The target was a GNAT family N-acetyltransferase from Alphaproteobacteria, possibly a single domain of it: MTRNFVSADFVVPTSFKGEHFQLQVLGPDVNELDYEAVMSSKKNLRNIFAKNDPWPCDKMTAKENNSDLITHLREFNNREAFAFTVLTPEKNKCIGCIYIEPCYRENFDAEIYFWIRDDNLYLESEFYRIVNKWIKDDWPFANTIWPGREISWKVWGKRSHSHNK

The starting design was an 87-residue minibinder: LKKQLKKAKKAYEKQRKELLDEKEKIDIIFQKLMSKSDDDDDDDDEGSLTSKEKEKIKNEYEDLTEDIMDELDEIFLALMAIDKLLQ

Folding the sequences together gives this model.
């Protein structure tokens, strides 16, 4: 595909620092922290890309997770999709991930998915509010949508290129 | 007709914002309640929620937010139809 998700002139943010969390580019350098977070929260994560999504499977290995993170980093560098890990301010724990992806439906520039691990769910609404503002302020999208959160899976229907999350 | 559609669009967008704000309040309450069981400083010994209590709270949350999500779905479909007509 030769279509640009963002214009060549756009300088993609590679970090965000908030009071209770920070974002950095999702890649294999955080695989240990990411894998621990994913496997701690498997049941809830199966509802973030679609209702009852097969990822993550019960027996996903750290090596398989690392392969997914390599893919996310490549997509980021190629400006095809932009995934970030959500870390504590101390960078010693993965709290979640956020995925900013192209939307092929009319009237939306991006569709956005995120998860917060089970033991940090108290941050979820704050995370959504702060990051929604950050995306509005610092990204070149006129219209974004957060499937499953701003519209039900029933009406949205799963349309994702991020199937290997 | 075009002016009326733009007026309707703005009304739907306002309603959508109000519904999302209402849902956020419910979400915050739910998230705080479900988080209490993870912080087992049991100084009042009953700070933890049982599995049955968590399931009950989750069911009540889902019932309460289902109506809001249904309204958000209807607004989404209306906005998409309006945008198509305004093309």
């Amino acid at each position: 595909m030769t279509r640009n998700f963002v214009s060549a002139d756009f300088v993609v943010p590679t970090s965000f620092k908030g009071e209770h969390f920070q974002l950095q580019v999702l890649g294999p350098d955080v695989n240990e922290l990411d894998y621990e977070a994913v496997m701690s929260s498997k049941k809830n994560l199966r509802n973030i890309f679609a209702k009852n999504d097969p990822w993550p499977c019960d027996k996903m290995t750290a090596k398989e997770n690392n392969s997914d993170l390599i893919t996310h980093l490549r997509e980021f560098n190629n400006r095809e999709a932009f995934a970030f890990t959500v870390l504590t301010p101390e960078k010693n724990k993965c709290i979640g991930c956020i995925y900013i992806e192209p939307c092929y439906r009319e009237n939306f520039d991006a569709e956005i998915y995120f998860w917060i691990r089970d033991d940090n769910l108290y941050l979820e609404s704050e995370f959504y509010r702060i990051v929604n503002k950050w995306i509005k302020d610092d990204w070149p999208f006129a219209n974004t949508i957060w499937p499953g959160r701003e519209i039900s899976w029933k009406v949205w229907g799963k349309r994702s290129h991020s199937h290997n999350k | 007709l075009k002016k009326q559609l733009k007026k309707a669009k703005k009304a739907y967008e306002k309603q959508r914002k109000e519904l999302l704000d209402e849902k956020e309040k419910i979400d915050i309450i739910f998230q705080k309640l479900m988080s209490k069981s993870d912080d087992d400083d049991d100084d009042d010994d009953e700070g933890s929620l049982t599995s049955k209590e968590k399931e009950k709270i989750k069911n009540e949350y889902e019932d309460l937010t289902e109506d809001i999500m249904d309204e958000l779905d209807e607004i989404f479909l209306a906005l998409m139809a309006i945008d198509k007509l305004l093309q």

The site comprised a target helix bearing Leu121, Tyr122, Ser125 and Arg129, and an adjoining surface formed by Asn107, Phe108 and the stretch from Gly148 to Trp156. The binder's first helix lay along the target helix and reached Glu150, while its second covered the largely hydrophobic adjoining surface. All structures and binding outcomes here came from computed predictions, and none was measured.

## Mutant 1

The variant with serine 37 to aspartate, methionine 69 to phenylalanine and aspartate 83 to glutamate was predicted to bind about as well as the starting design. Phe69 kept methionine's contacts with the target's Ile151 and Ser152 and added Gly148 and Arg149. Glu83 still met the target's Asn107, and position 37 remained uninvolved. The broader contact brought no evident gain, and the edits were dropped.

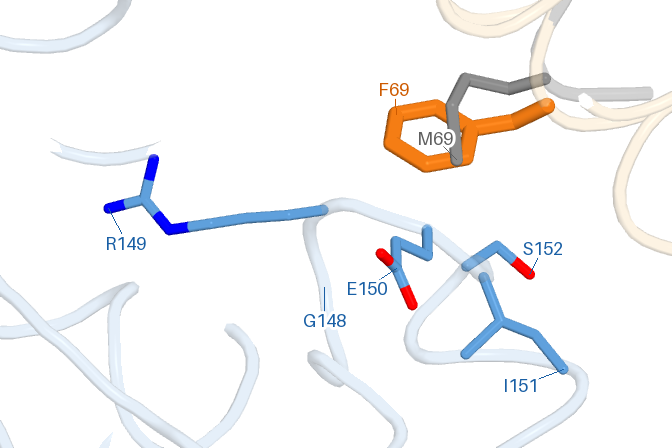
Methionine 69 to phenylalanine beside target residues Gly148 to Ser152, with the old side chain gray, the new one orange and the target blue. Here and below, any dashes link polar atoms that lie close in one sampled model; some don't hold up in repeat predictions, and the text doesn't count them.

## Mutant 2

The mutant combining aspartate 27 to serine with phenylalanine 76 to aspartate looked, in prediction, like a long step backward. Phe76 had nestled among the target's Phe108, Ile151, Val155 and Trp156, whereas Asp76 reached only Ile151. The binder's Arg16 also lost its salt bridge to the target's Glu150. Since position 27 only grazed the target either way, the likelier cause was replacing a ring with a charge in a hydrophobic pocket.

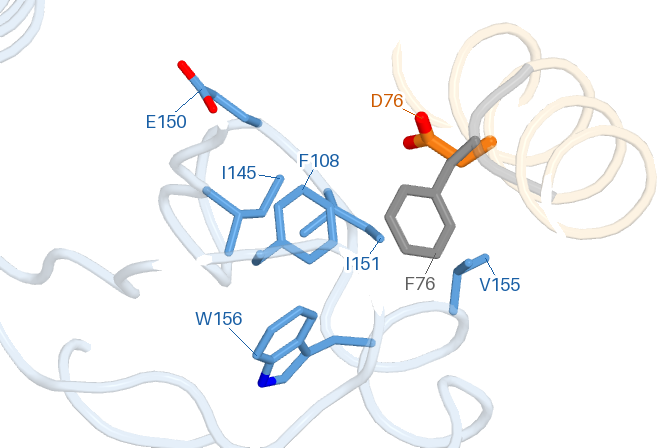
Phenylalanine 76 to aspartate, with the target's Phe108, Ile151, Val155 and Trp156.

## Mutant 3

With aspartate 27 to glycine and glutamine 31 to histidine, the design was a stronger predicted binder than the running best. Gln31 had touched the target's Leu121 and hydrogen-bonded to Ser125. His31 gave up that bonding but lay against both Leu121 and Tyr122, surfaces suited to a flat ring. Removing Asp27 may also have eased repulsion from the target's Glu124, although the two effects could not be separated. Both edits were carried forward.

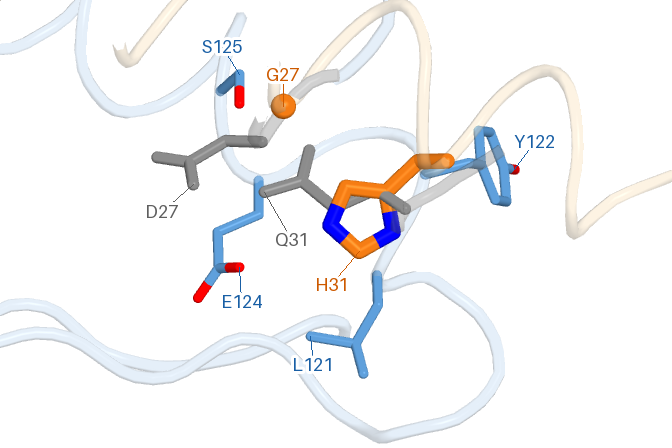
Glutamine 31 to histidine and aspartate 27 to glycine, with the target's Leu121, Tyr122, Glu124 and Ser125.

## Mutant 4

When glutamate 24 to asparagine, lysine 25 to aspartate and isoleucine 28 to glycine were introduced into the running best, predicted binding improved. Asp25 took over the salt bridge to the target's Arg129 from Glu24, at a position where lysine had made no lasting contact. Asn24 hydrogen-bonded to the target's Ser125 and rested against Tyr128. Ile28 had leaned on Ser125, so its removal perhaps let the helices approach more closely.

All three edits were carried forward. In this new running best, His31 had left the target's Tyr122 and hydrogen-bonded to Glu124, while the binder's Lys23 bonded to the backbone of the target's Arg149.

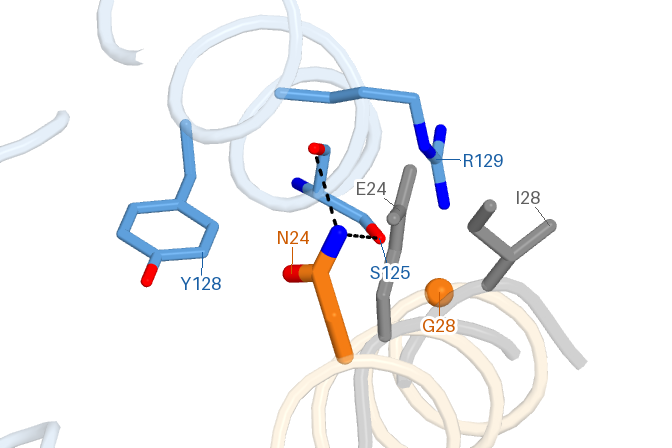
Glutamate 24 to asparagine and isoleucine 28 to glycine, with the target's Ser125, Tyr128 and Arg129.

## Mutant 5

Owing to glycine 27 to tyrosine and serine 35 to alanine, the modelled complex weakened. Ala35 preserved the contact with the target's Tyr122. Tyr27 only brushed Ser125, and the binder's His31 lost its hydrogen bond to the target's Glu124, suggesting that the bulky ring disturbed its neighbour.

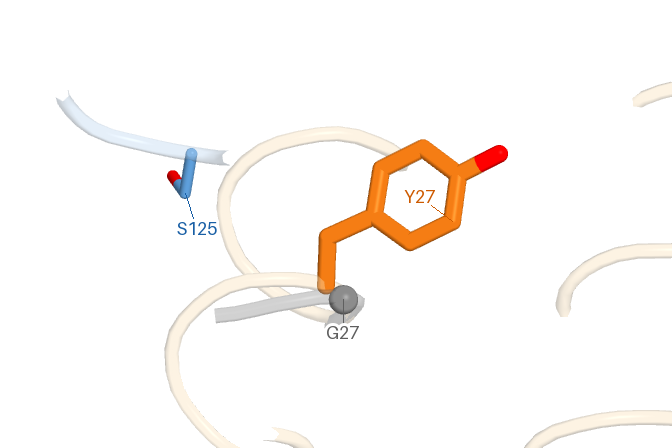
Glycine 27 to tyrosine, with the target's Ser125.

## Mutant 6

Lysine 23 to methionine with glycine 27 to tyrosine produced far looser predicted binding than the running best. The binder could not be placed reliably, so its new contacts were unknown. Methionine lacks the amine with which Lys23 could bond to the target's Arg149 backbone, a plausible contributor to the loss.

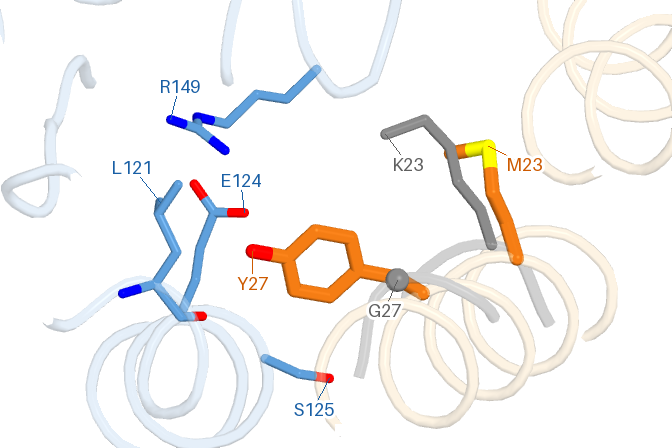
Glycine 27 to tyrosine and lysine 23 to methionine, laid onto the earlier pose beside the target's Leu121, Glu124, Ser125 and Arg149.

## Mutant 7

The variant with lysine 23 to methionine, glycine 27 to tyrosine and aspartate 67 to proline was predicted to bind less avidly than the running best. Met23 and Tyr27 only skimmed the target's Arg149, the lysine's hydrogen bond was gone, and the binder's Met69 lost contact with that arginine. Position 67 stayed clear of the target, so the contacts did not explain why the decline was milder than in mutant 6.

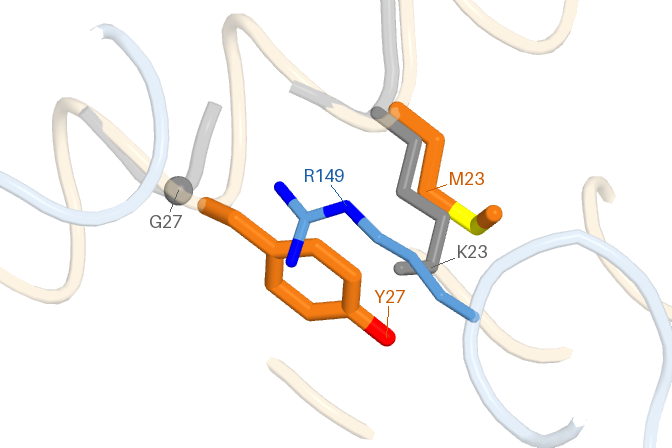
Lysine 23 to methionine and glycine 27 to tyrosine, with the target's Arg149.

## Mutant 8

The mutant carrying lysine 23 to methionine, serine 35 to alanine and aspartate 43 to alanine looked like a large setback for predicted binding. No dependable binding geometry emerged. Asp43 had lain in a loop outside the interface, and alanine at 35 had earlier kept contact with the target's Tyr122. Suspicion therefore fell on losing Lys23, this time without Tyr27 present.

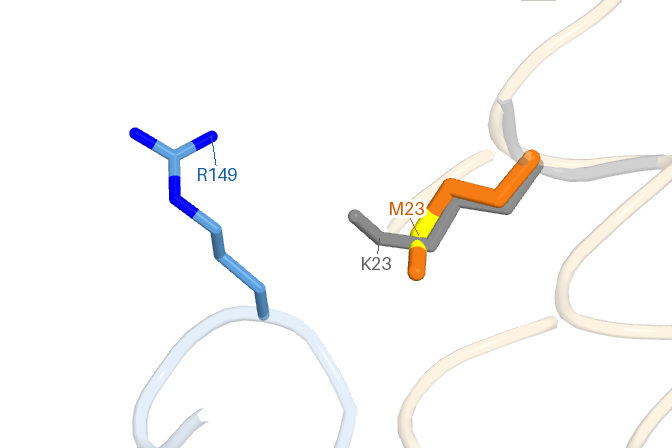
Lysine 23 to methionine, laid onto the earlier pose beside the target's Arg149.

## Mutant 9

With glycine 27 to tyrosine and phenylalanine 76 to leucine, the design was a weaker predicted binder than the running best. Leu76 retained the target's Phe108 and Ile151 but missed Val155 and Trp156, apparently too small to fill the pocket. Tyr27 hydrogen-bonded to the target's Glu124 while His31 ceased to, so either edit could have contributed.

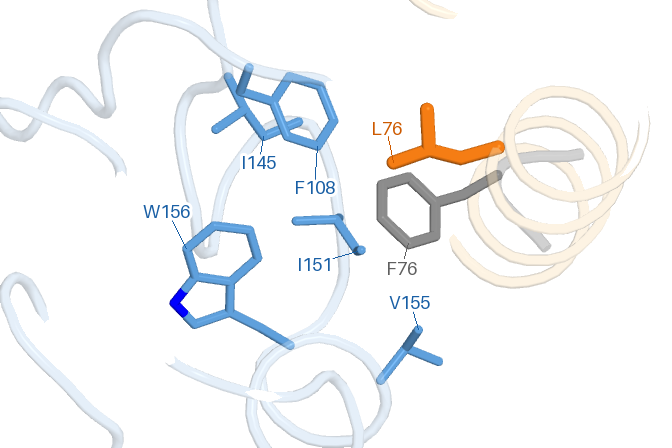
Phenylalanine 76 to leucine, with the target's Phe108, Ile151, Val155 and Trp156.

## Mutant 10

When glycine 27 to tyrosine and aspartate 45 to glycine were introduced, predicted binding declined. Tyr27 again replaced His31 as the partner of the target's Glu124, and the binder's Ser35 lost touch with the target's Tyr122. Loop position 45 made no contact before or after, which pointed toward the tyrosine. Its new hydrogen bond seemingly did not repay the contacts lost.

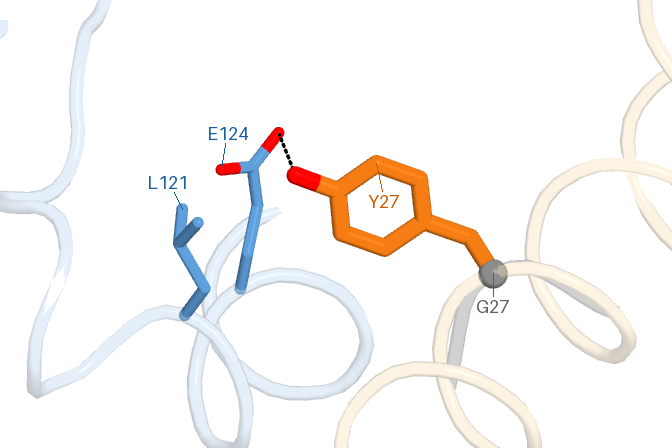
Glycine 27 to tyrosine, with the target's Leu121 and Glu124.

## Mutant 11

Owing to methionine 69 to valine and leucine 77 to alanine, the predicted complex weakened greatly, and its arrangement became uncertain. Met69 had spanned the target's Arg149, Ile151 and Ser152, and Leu77 had covered Val155. Shortening both side chains probably removed hydrophobic contact on either side of the binder's Phe76.

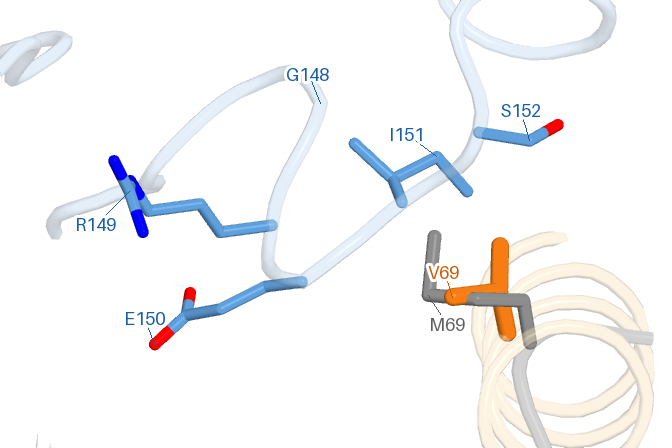
Methionine 69 to valine, laid onto the earlier pose beside target residues Gly148 to Ser152.

## Mutant 12

Asparagine 24 to tyrosine with lysine 32 to methionine produced predicted binding roughly equivalent to the running best. Tyr24 still lay against the target's Ser125 and Tyr128 and kept its backbone hydrogen bond to Ser125, but lost asparagine's other bonding. New bonds from the binder's backbone, Asp21 to the target's Arg129 and Gly28 to its Ser125, may have compensated. Position 32 stayed marginal, and neither edit was kept.

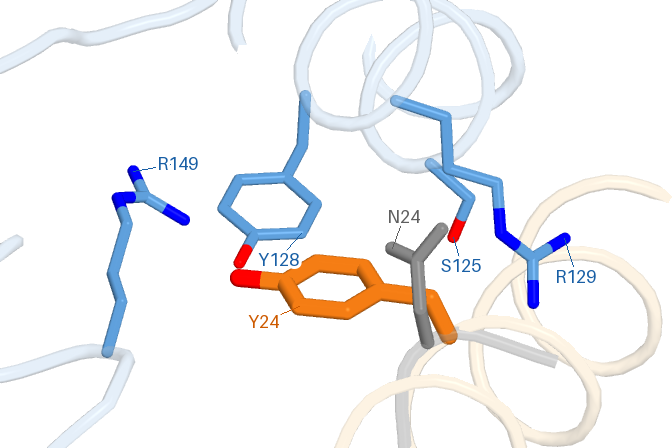
Asparagine 24 to tyrosine, with the target's Ser125, Tyr128, Arg129 and Arg149.

## Mutant 13

The variant with lysine 23 to serine, aspartate 25 to tyrosine and methionine 80 to alanine was expected to bind far less avidly than the running best. Its placement was unreliable. The edits removed the side chains that had bonded to the target's Arg149 backbone, paired with Arg129, and covered Asn107 and Phe108, respectively. No single loss could be blamed.

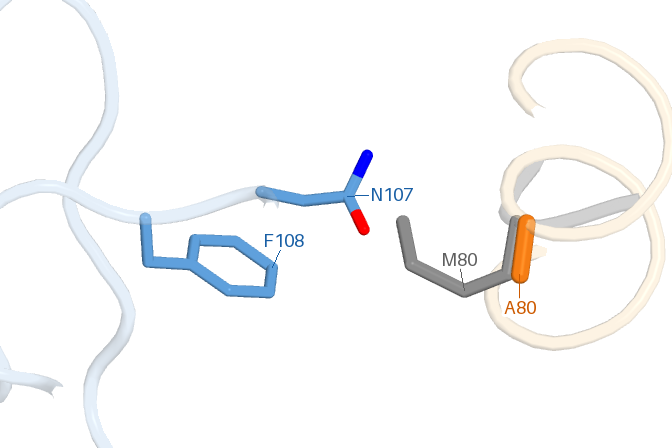
Methionine 80 to alanine, laid onto the earlier pose beside the target's Asn107 and Phe108.

## Mutant 14

The mutant pairing methionine 69 to glutamate with leucine 77 to aspartate looked like a step backward in the prediction. Glu69 made none of methionine's contacts, even with the target's positively charged Arg149 nearby, and Asp77 scarcely reached Val155. Carboxylates, which are costly to strip of water, seemed poorly suited to this nonpolar patch.

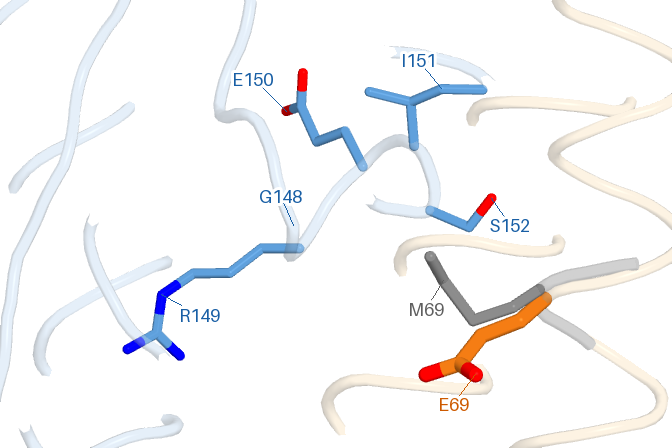
Methionine 69 to glutamate, with target residues Gly148 to Ser152.

## Mutant 15

With leucine 72 to phenylalanine and phenylalanine 76 to tyrosine, the design was a weaker predicted binder than the running best. Phe72 pressed against the target's Glu150, which leucine had only grazed, while Tyr76 kept the pocket contacts except Trp156. The binder's Arg16 and Leu20 lost Glu150, and its Lys23 lost Arg149. The added bulk may have shifted the first helix, whose new contacts elsewhere did not make up the difference.

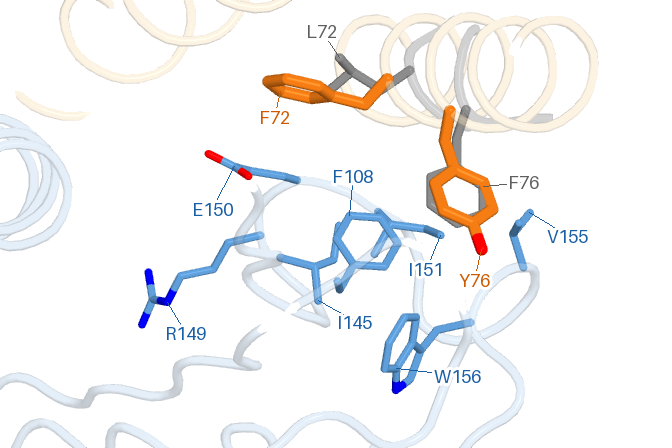
Phenylalanine 76 to tyrosine and leucine 72 to phenylalanine, with the target's Phe108, Arg149, Glu150, Ile151, Val155 and Trp156.

## Mutant 16

When methionine 69 to phenylalanine and glutamine 87 to leucine were introduced, predicted binding declined. Phe69 added contact with the target's Gly148, but Leu87 could not reproduce glutamine's hydrogen bond to the target's Glu106, and the binder's Phe76 slipped away from Trp156. Because Phe69 had been tolerated in mutant 1, the terminal edit was the likelier cause, although the backgrounds differed.

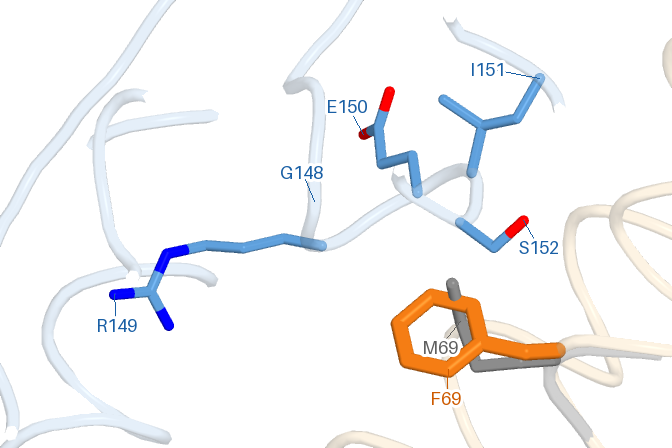
Methionine 69 to phenylalanine, with target residues Gly148 to Ser152.

## The final design and the target's preferences

The best design overall was mutant 4: LKKQLKKAKKAYEKQRKELLDEKNDIGGIFHKLMSKSDDDDDDDDEGSLTSKEKEKIKNEYEDLTEDIMDELDEIFLALMAIDKLLQ

It carried Asn24, Asp25, Gly27, Gly28 and His31, all on the first helix. It was predicted to bind far better than the starting design, with a confidently modelled interface.

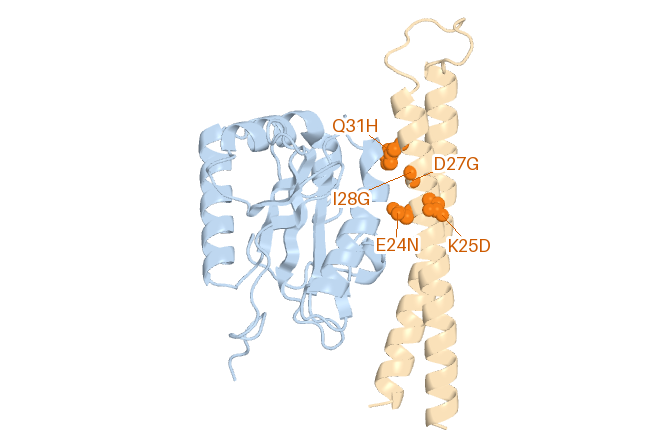
The whole final complex, with the target pale blue, the binder pale orange and side chains differing from the start as orange spheres.

On the binder's second helix, the predictions favored phenylalanine at 76, filling the pocket of the target's Phe108, Ile151, Val155 and Trp156, flanked by large nonpolar residues at 69, 77 and 80. Designs that shortened these side chains or made them acidic fared worse, as did one with extra bulk at 72 and 76. Polar residues completed this face, with the binder's Asp73, Asp83 and Gln87 bonding to the target's Ser152, Asn107 and Glu106, respectively.

On the first helix, the predictions favored an acid at 25 for the target's Arg129, histidine at 31 for its Leu121 and Glu124, and glycines at 27 and 28. Position 24 accepted asparagine or tyrosine against the target's Ser125 and Tyr128. The binder's Arg16 and Leu20 held the target's Glu150, and its Lys23 held the Arg149 backbone. Although no edit was tested alone, every mutant that replaced Lys23 or placed tyrosine at 27 had weaker predicted binding, making these the clearest edits to avoid.